Q: What is the target, and where does the antibody Fv sit on it?

A: It is the RNase III domain of ribonuclease 3 from Syntrophobacter fumaroxidans. The site spans helices and a connecting loop, mixing hydrophobic and polar side chains. All structures and binding effects here are computed estimates, untested by experiment.

Q: These are the sequences, numbered sequentially along each chain.

Target: LEALQNLLGYRFGDEGLLHRALVHRSYLHENPHLDEKDNETLEFLGDAVLGLAISHFLLEQFPDYNEGELSRLRSAIVNERELTRIAVELNLGEYLLLGKGEEMTGGRRKASLLADSLEALLASIYLDGG

Starting design, our current lead: VH: QVQLQESGPGLVKPSETLSLTCTVSGFTSFFYVLHWVRQAPGKGLEWLGVIIAGGVTEYNTPFTSRLTISVDTSKNQFSLKLSSVTAADTAVYYCARQVKSHFAHWGQGTLVTVSS VL: EIVLTQSPDFQSVTPKEKVTITCRASQSLGKGLHWYQQKPDQSPKLLIKHASQSASGIPSRFSGSGSGTDFTLTINSLEAEDAATYYCQQLHKDPSTFGQGTKLEIK

Modelled complex:
Amino acid sequence: LEALQNLLGYRFGDEGLLHRALVHRSYLHENPHLDEKDNETLEFLGDAVLGLAISHFLLEQFPDYNEGELSRLRSAIVNERELTRIAVELNLGEYLLLGKGEEMTGGRRKASLLADSLEALLASIYLDGG
Amino acid sequence: QVQLQESGPGLVKPSETLSLTCTVSGFTSFFYVLHWVRQAPGKGLEWLGVIIAGGVTEYNTPFTSRLTISVDTSKNQFSLKLSSVTAADTAVYYCARQVKSHFAHWGQGTLVTVSS
Amino acid sequence: EIVLTQSPDFQSVTPKEKVTITCRASQSLGKGLHWYQQKPDQSPKLLIKHASQSASGIPSRFSGSGSGTDFTLTINSLEAEDAATYYCQQLHKDPSTFGQGTKLEIK
Repeated sequence: LEALQNLLGYRFGDEGLLHRALVHRSYLHENPHLDEKDNETLEFLGDAVLGLAISHFLLEQFPDYNEGELSRLRSAIVNERELTRIAVELNLGEYLLLGKGEEMTGGRRKASLLADSLEALLASIYLDGG
Repeated sequence: QVQLQESGPGLVKPSETLSLTCTVSGFTSFFYVLHWVRQAPGKGLEWLGVIIAGGVTEYNTPFTSRLTISVDTSKNQFSLKLSSVTAADTAVYYCARQVKSHFAHWGQGTLVTVSS
Repeated sequence: EIVLTQSPDFQSVTPKEKVTITCRASQSLGKGLHWYQQKPDQSPKLLIKHASQSASGIPSRFSGSGSGTDFTLTINSLEAEDAATYYCQQLHKDPSTFGQGTKLEIK
């Protein structure tokens, strides 16, 4: 996890948040004795954090656009393809904790898993930094 | 420091496609608003279009059928392609980075001449 | 499309004089007008943003004013290095547009 923090340029105060962002539900399904949470609720928060960050950026860049124009741009910017591309640049798939079934079907390279994990990671950074 | 550098062929034949690259350094690739502007010799500045985070583009109306702006975020490279060029497309081409609502950073410009 | 009309197109000026350049917009911009300086063979340089706010590193002799449709760039006590072409620009509405330019030369 040190290498991932170096790639991010961010050091976690609570590395448990970083760990949790990387836990896919399939991993816990195949390890039911573990007392851990997967990243799904972090993904939920991360969607909101990302939306806030993009909305703030757009408002600064286009102060004279109306709400409809800003919403259109935000929707166009926030998409699975772009989140997946960023996740690949961070090599995020190599850090995911996956169940063996998910691993065998190429889960580390699946766009949906990569995008969801990036959102979860954003949430963990937000929670760690306040 | 943010730096922008345009590059591409200086001579393009009529009816061909003008293709330019703007390489950007000194800022993150997550949030970008990058514009292309041109200036014909002895004339004023003409806005061509913009590319925004997520690959969203907007083009000045006269160019909508001929202009393509794209990005390769892994290389921080922005591209402009203008098809079916004529002598009227001879100009210095600039890329410019928007900060808030103004063009804070400009490249040095590259002259493209359209001639047989 | 918002048309920006500058006045004058050209002015020959003496050092230390006060110079005023105007920009009129075809629609209200609020404060959303910006001024750029372009010296020969150089890219444009931001001078004034949001009608009246100086960009970083710009000499205090440059000032801007106005709102709505009428905007002014003022150079108090012109210096020889200020010989350039000046453009107003809006990004208030798509497409972004520039004024036609005002060329200042030194007598």

Heavy-chain F31 in CDR-H1 rests against target A53, I54 and F57. How would F31->Y fare?

A: Likely worse than the lead. No reliable pose emerges, but the added hydroxyl may be costly to bury in this hydrophobic patch.

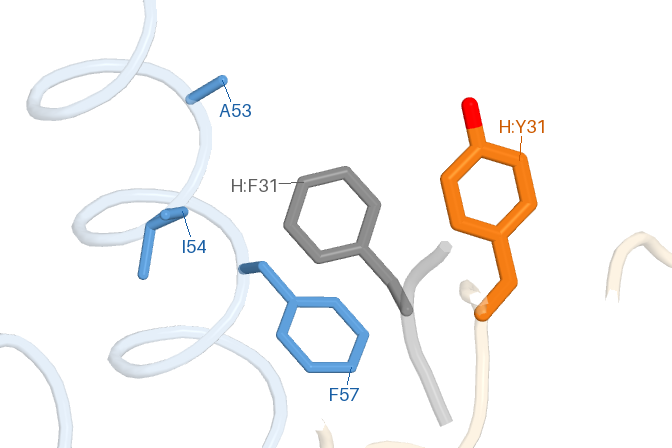
Heavy-chain F31->Y overlaid on the lead's pose near target A53, I54 and F57, with the old side chain gray, the new orange and the target blue. Throughout, dashed lines are the polar contacts of just the one model drawn; the text goes by what most predictions agree on, which may be fewer bonds.

Q: Heavy-chain K100 in CDR-H3 hydrogen-bonds through its backbone to target Q61. Does K100->T change the hold?

A: Yes, it is predicted to lose hold, and its placement is uncertain. Threonine branches near the backbone and might distort that bond.

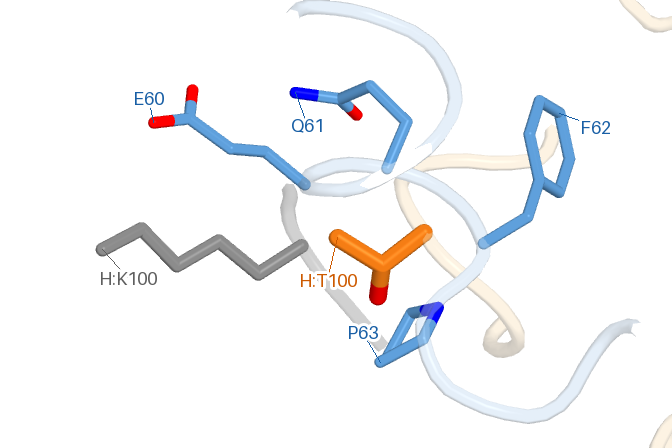
Heavy-chain K100->T beside target E60, Q61, F62 and P63.

Q: Heavy-chain A53 in CDR-H2 touches target I77, while light-chain H92 in CDR-L3 contacts and hydrogen-bonds to target D64. Does A53->S + H92->Y undermine the lead?

A: No, it is expected to keep pace. Both positions still touch their partners, though the hydrogen bond disappears. Light-chain D94 gains a hydrogen bond to target Y65, and heavy-chain V56 leaves target A76, so gains and losses may cancel.

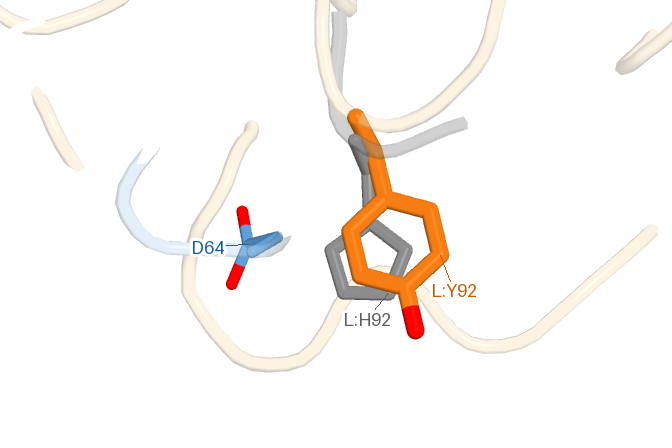
Light-chain H92->Y beside target D64.

Q: Heavy-chain Y32 in CDR-H1 grazes target F57, and heavy-chain V56 in CDR-H2 lies against target A76. Is Y32->M + V56->E better, worse or a tie?

A: Worse, by prediction, with no dependable pose. Glutamate's charge may suit that nonpolar contact poorly, but either swap could be responsible.

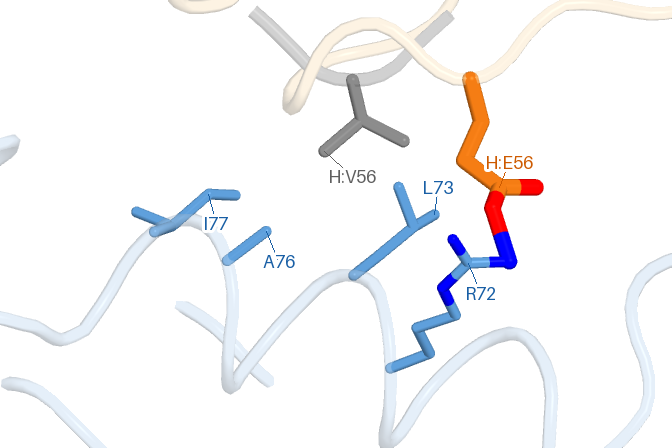
Heavy-chain V56->E near target R72, L73, A76 and I77.

Q: Heavy-chain V33 in CDR-H1 nestles against target F57, Q61 and F62. How would a V33->Y mutant fare?

A: Likely worse than the lead. Its contacts are unresolved, but tyrosine is plausibly too bulky for valine's space.

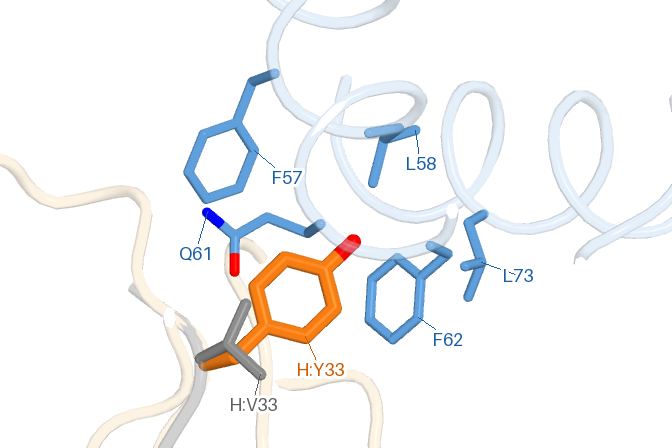
Heavy-chain V33->Y overlaid on the lead's pose near target F57, Q61 and F62.

Q: Heavy-chain F30 in CDR-H1 leans on target I86. Heavy-chain G54 in CDR-H2 skims target A76, I77, N79, R81 and E82. Does F30->E + G54->K hold on differently?

A: Yes, the predicted hold weakens, and no clear arrangement emerges. Glutamate may sacrifice a hydrophobic contact, or lysine may crowd a close approach that glycine allows.

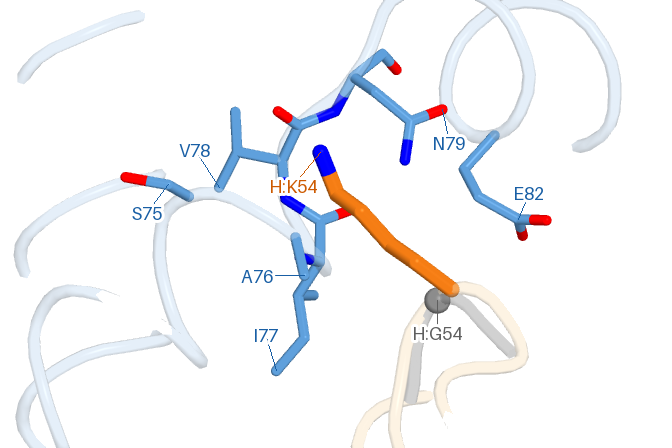
Heavy-chain G54->K overlaid on the lead's pose near target A76, I77, N79 and E82.

Q: Does light-chain H92->Y alone, replacing the histidine bonded to target D64, undermine the lead?

A: No, it keeps pace in the predictions, so the lead stays. Tyrosine lies against D64 without the hydrogen bond, suggesting that bond is dispensable.

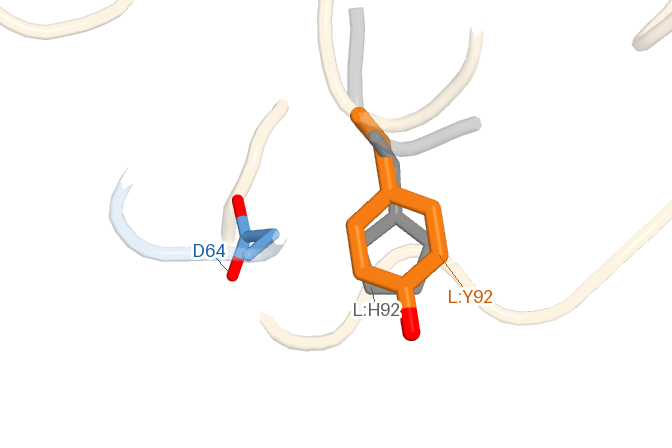
Light-chain H92->Y next to target D64.

Q: Back to heavy-chain K100 and its backbone bond to target Q61. Is K100->L better, worse or a tie?

A: Predicted worse, with the pose unsettled. Since threonine also falls short, lysine's side chain probably matters, perhaps through its charge near target E60.

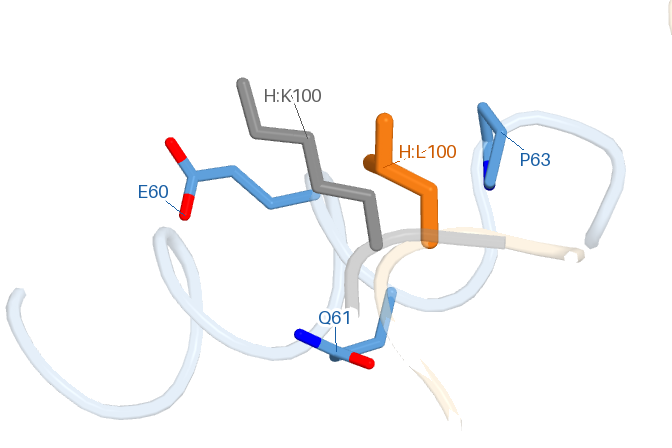
Heavy-chain K100->L overlaid on the lead's pose near target E60, Q61 and P63.

Q: Heavy-chain I52 in CDR-H2 presses against target F62. How would I52->T fare?

A: Likely worse. The mutant cannot be placed reliably, but a smaller, more polar side chain would presumably cover that ring less well.

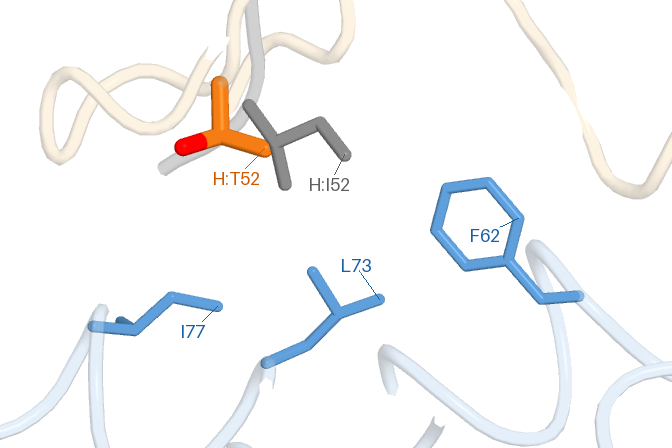
Heavy-chain I52->T overlaid on the lead's pose near target F62, L73 and I77.

Q: Heavy-chain S101 in CDR-H3 touches target P63. Does S101->L alter the hold?

A: Yes, it is expected to loosen. The geometry is uncertain, though leucine may need more room than the target's loop leaves.

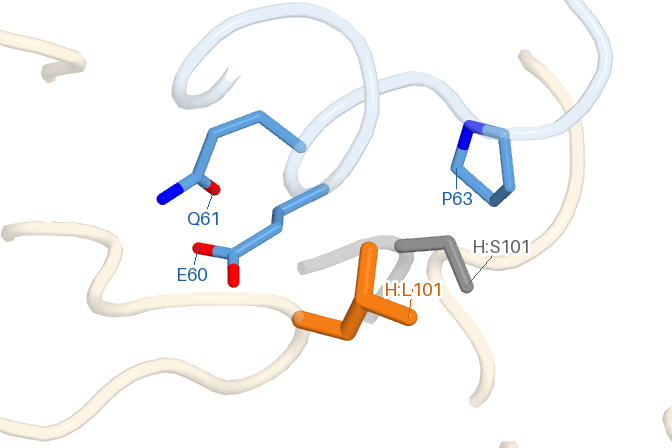
Heavy-chain S101->L near target E60, Q61 and P63.

Q: Heavy-chain F31 and V33 together cover target A53, I54, F57, Q61 and F62. Does F31->T + V33->T undermine that?

A: Yes, according to the prediction, which offers no trustworthy pose. The threonines probably supply too little hydrophobic surface, though their effects cannot be separated.

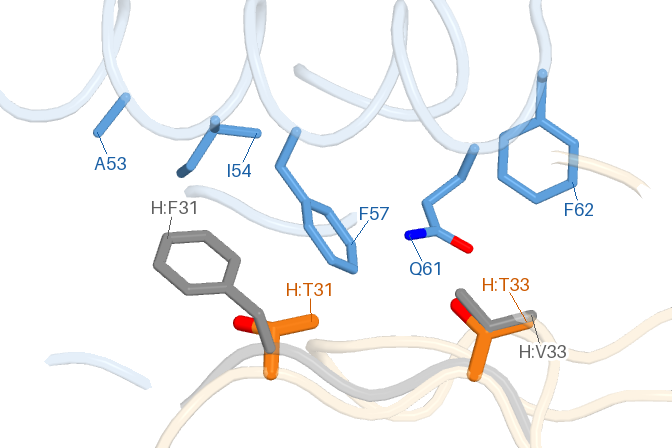
Heavy-chain F31->T + V33->T overlaid on the lead's pose near target I54, F57 and F62.

Q: Heavy-chain V99 in CDR-H3 only brushes target Q61. Is V99->L better, worse or a tie?

A: A computed tie, so it is not kept. Leucine's contact with Q61 is just as marginal, suggesting this side chain contributes little.

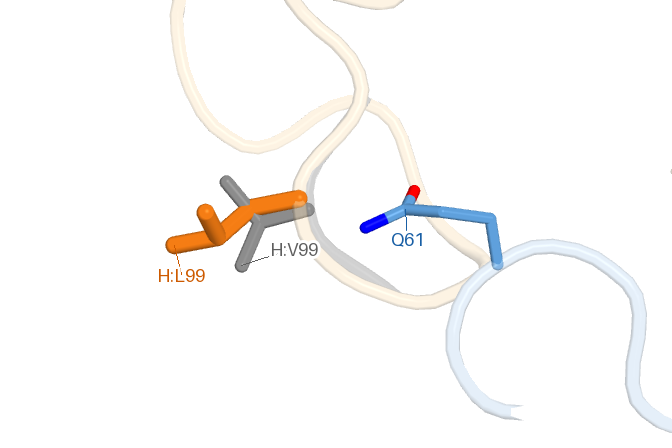
Heavy-chain V99->L beside target Q61.

Q: Returning to heavy-chain F31 and V33, which both meet target F57, how would F31->W + V33->L fare?

A: Likely worse than the lead, with no convincing placement. Both swaps add bulk, so the pair may overfill the space.

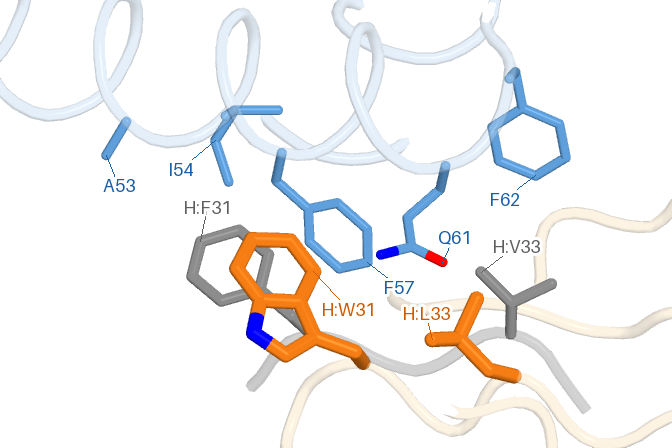
Heavy-chain F31->W + V33->L near target I54, F57 and F62.

Q: Heavy-chain F31->L removes the ring lying on target A53, I54 and F57. Does the binder hold on differently?

A: Yes, it is predicted to hold on far better, and this mutant becomes the current lead. Leucine keeps target I54 and F57 and trades A53 for I77. Heavy-chain V56 shifts from target A76 to L73, and heavy-chain K100 now meets target E60. A smaller, still hydrophobic side chain seems to let the surfaces fit more snugly.

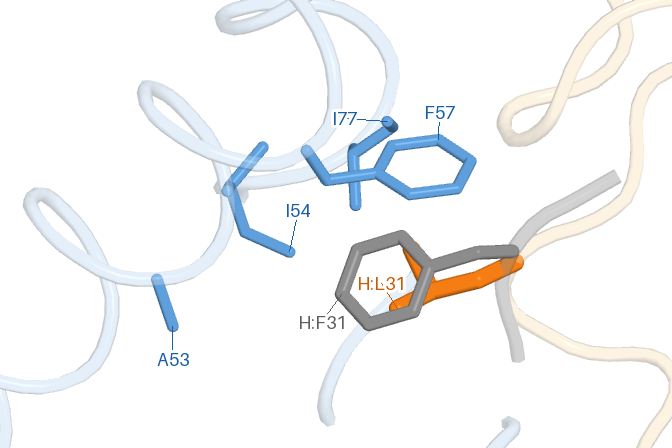
Heavy-chain F31->L among target A53, I54, F57 and I77.

Q: Heavy-chain S101 touches target P63, while light-chain L29 in CDR-L1 has no lasting target contact. Does S101->G + L29->V undermine the new lead?

A: No, it is predicted to build on it, and both swaps carry forward. The backbones of heavy-chain G101 and Q98 gain hydrogen bonds to target Q61, while light-chain V29 still lacks a steady partner. Glycine may let CDR-H3 settle closer, but neither swap appears alone, so the credit stays with the pair.

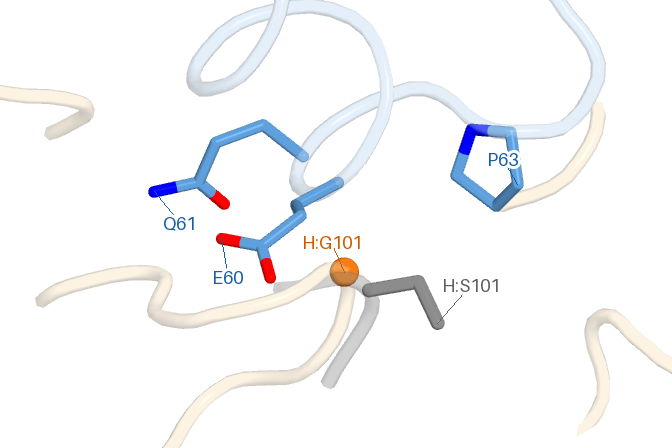
Heavy-chain S101->G near target E60, Q61 and P63.

Q: Light-chain G32 in CDR-L1 scarcely reaches target D64. Is G32->S better, worse or a tie against the current lead?

A: Better, as modelled, and it is kept. Serine hydrogen-bonds to D64, and the gain plausibly comes from offering that carboxylate a small hydroxyl donor.

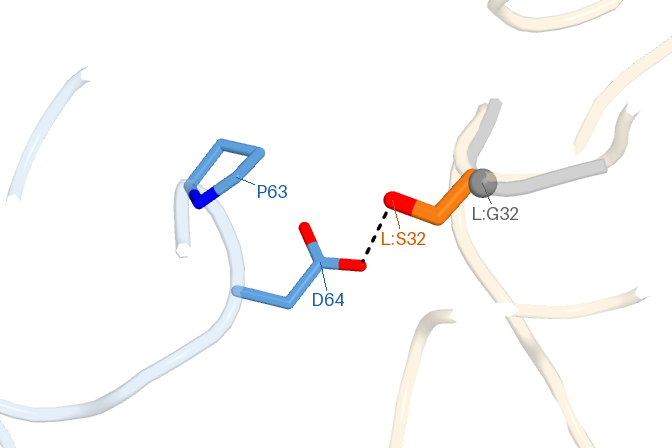
Light-chain G32->S beside target P63 and D64.

Q: Which design ranks best overall?

A: The one carrying heavy-chain F31->L + S101->G and light-chain L29->V + G32->S. It is predicted to bind far better than the start, with a confidently modelled interface.

Its sequence: VH: QVQLQESGPGLVKPSETLSLTCTVSGFTSFLYVLHWVRQAPGKGLEWLGVIIAGGVTEYNTPFTSRLTISVDTSKNQFSLKLSSVTAADTAVYYCARQVKGHFAHWGQGTLVTVSS VL: EIVLTQSPDFQSVTPKEKVTITCRASQSVGKSLHWYQQKPDQSPKLLIKHASQSASGIPSRFSGSGSGTDFTLTINSLEAEDAATYYCQQLHKDPSTFGQGTKLEIK

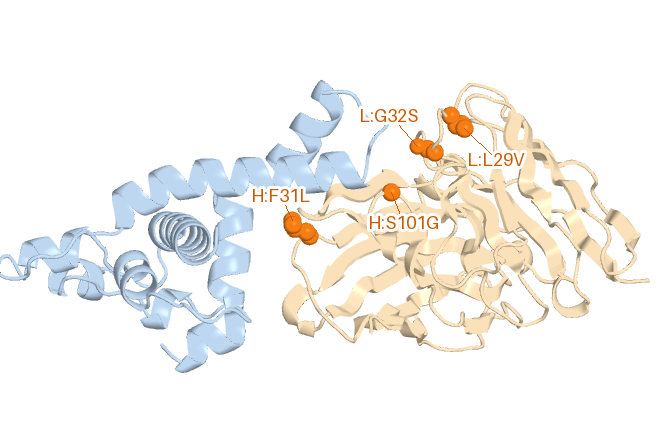
The whole final complex, with the target pale blue, the binder pale orange and side chains that differ from the start as orange spheres.

Q: So what does this target want from a binder?

A: The predictions favor well-fitted nonpolar side chains over target I54, F57, F62, L73 and I77. Heavy-chain L31 stands out, supported by V33, I52, A53 and V56, while heavy-chain F30 covers target I86 and E89.

They also favor polar partners around that patch. Target Q61 hydrogen-bonds with heavy-chain Q98 and the backbones of K100 and G101, and lysine is preferred to threonine or leucine at position 100. Target D64 pairs with light-chain S32 and H92, and target Y65 with light-chain D94. Heavy-chain E58 forms a salt bridge with target R72, and heavy-chain framework T73 hydrogen-bonds to target R85 and E89, though no swap probes either position.

They disfavor tyrosine at heavy-chain 31 or 33, threonine at 52 and leucine at 101. Less certainly, the paired swaps argue against making heavy-chain 31 and 33 both bulkier or both polar, and against adding charges along the hydrophobic patch.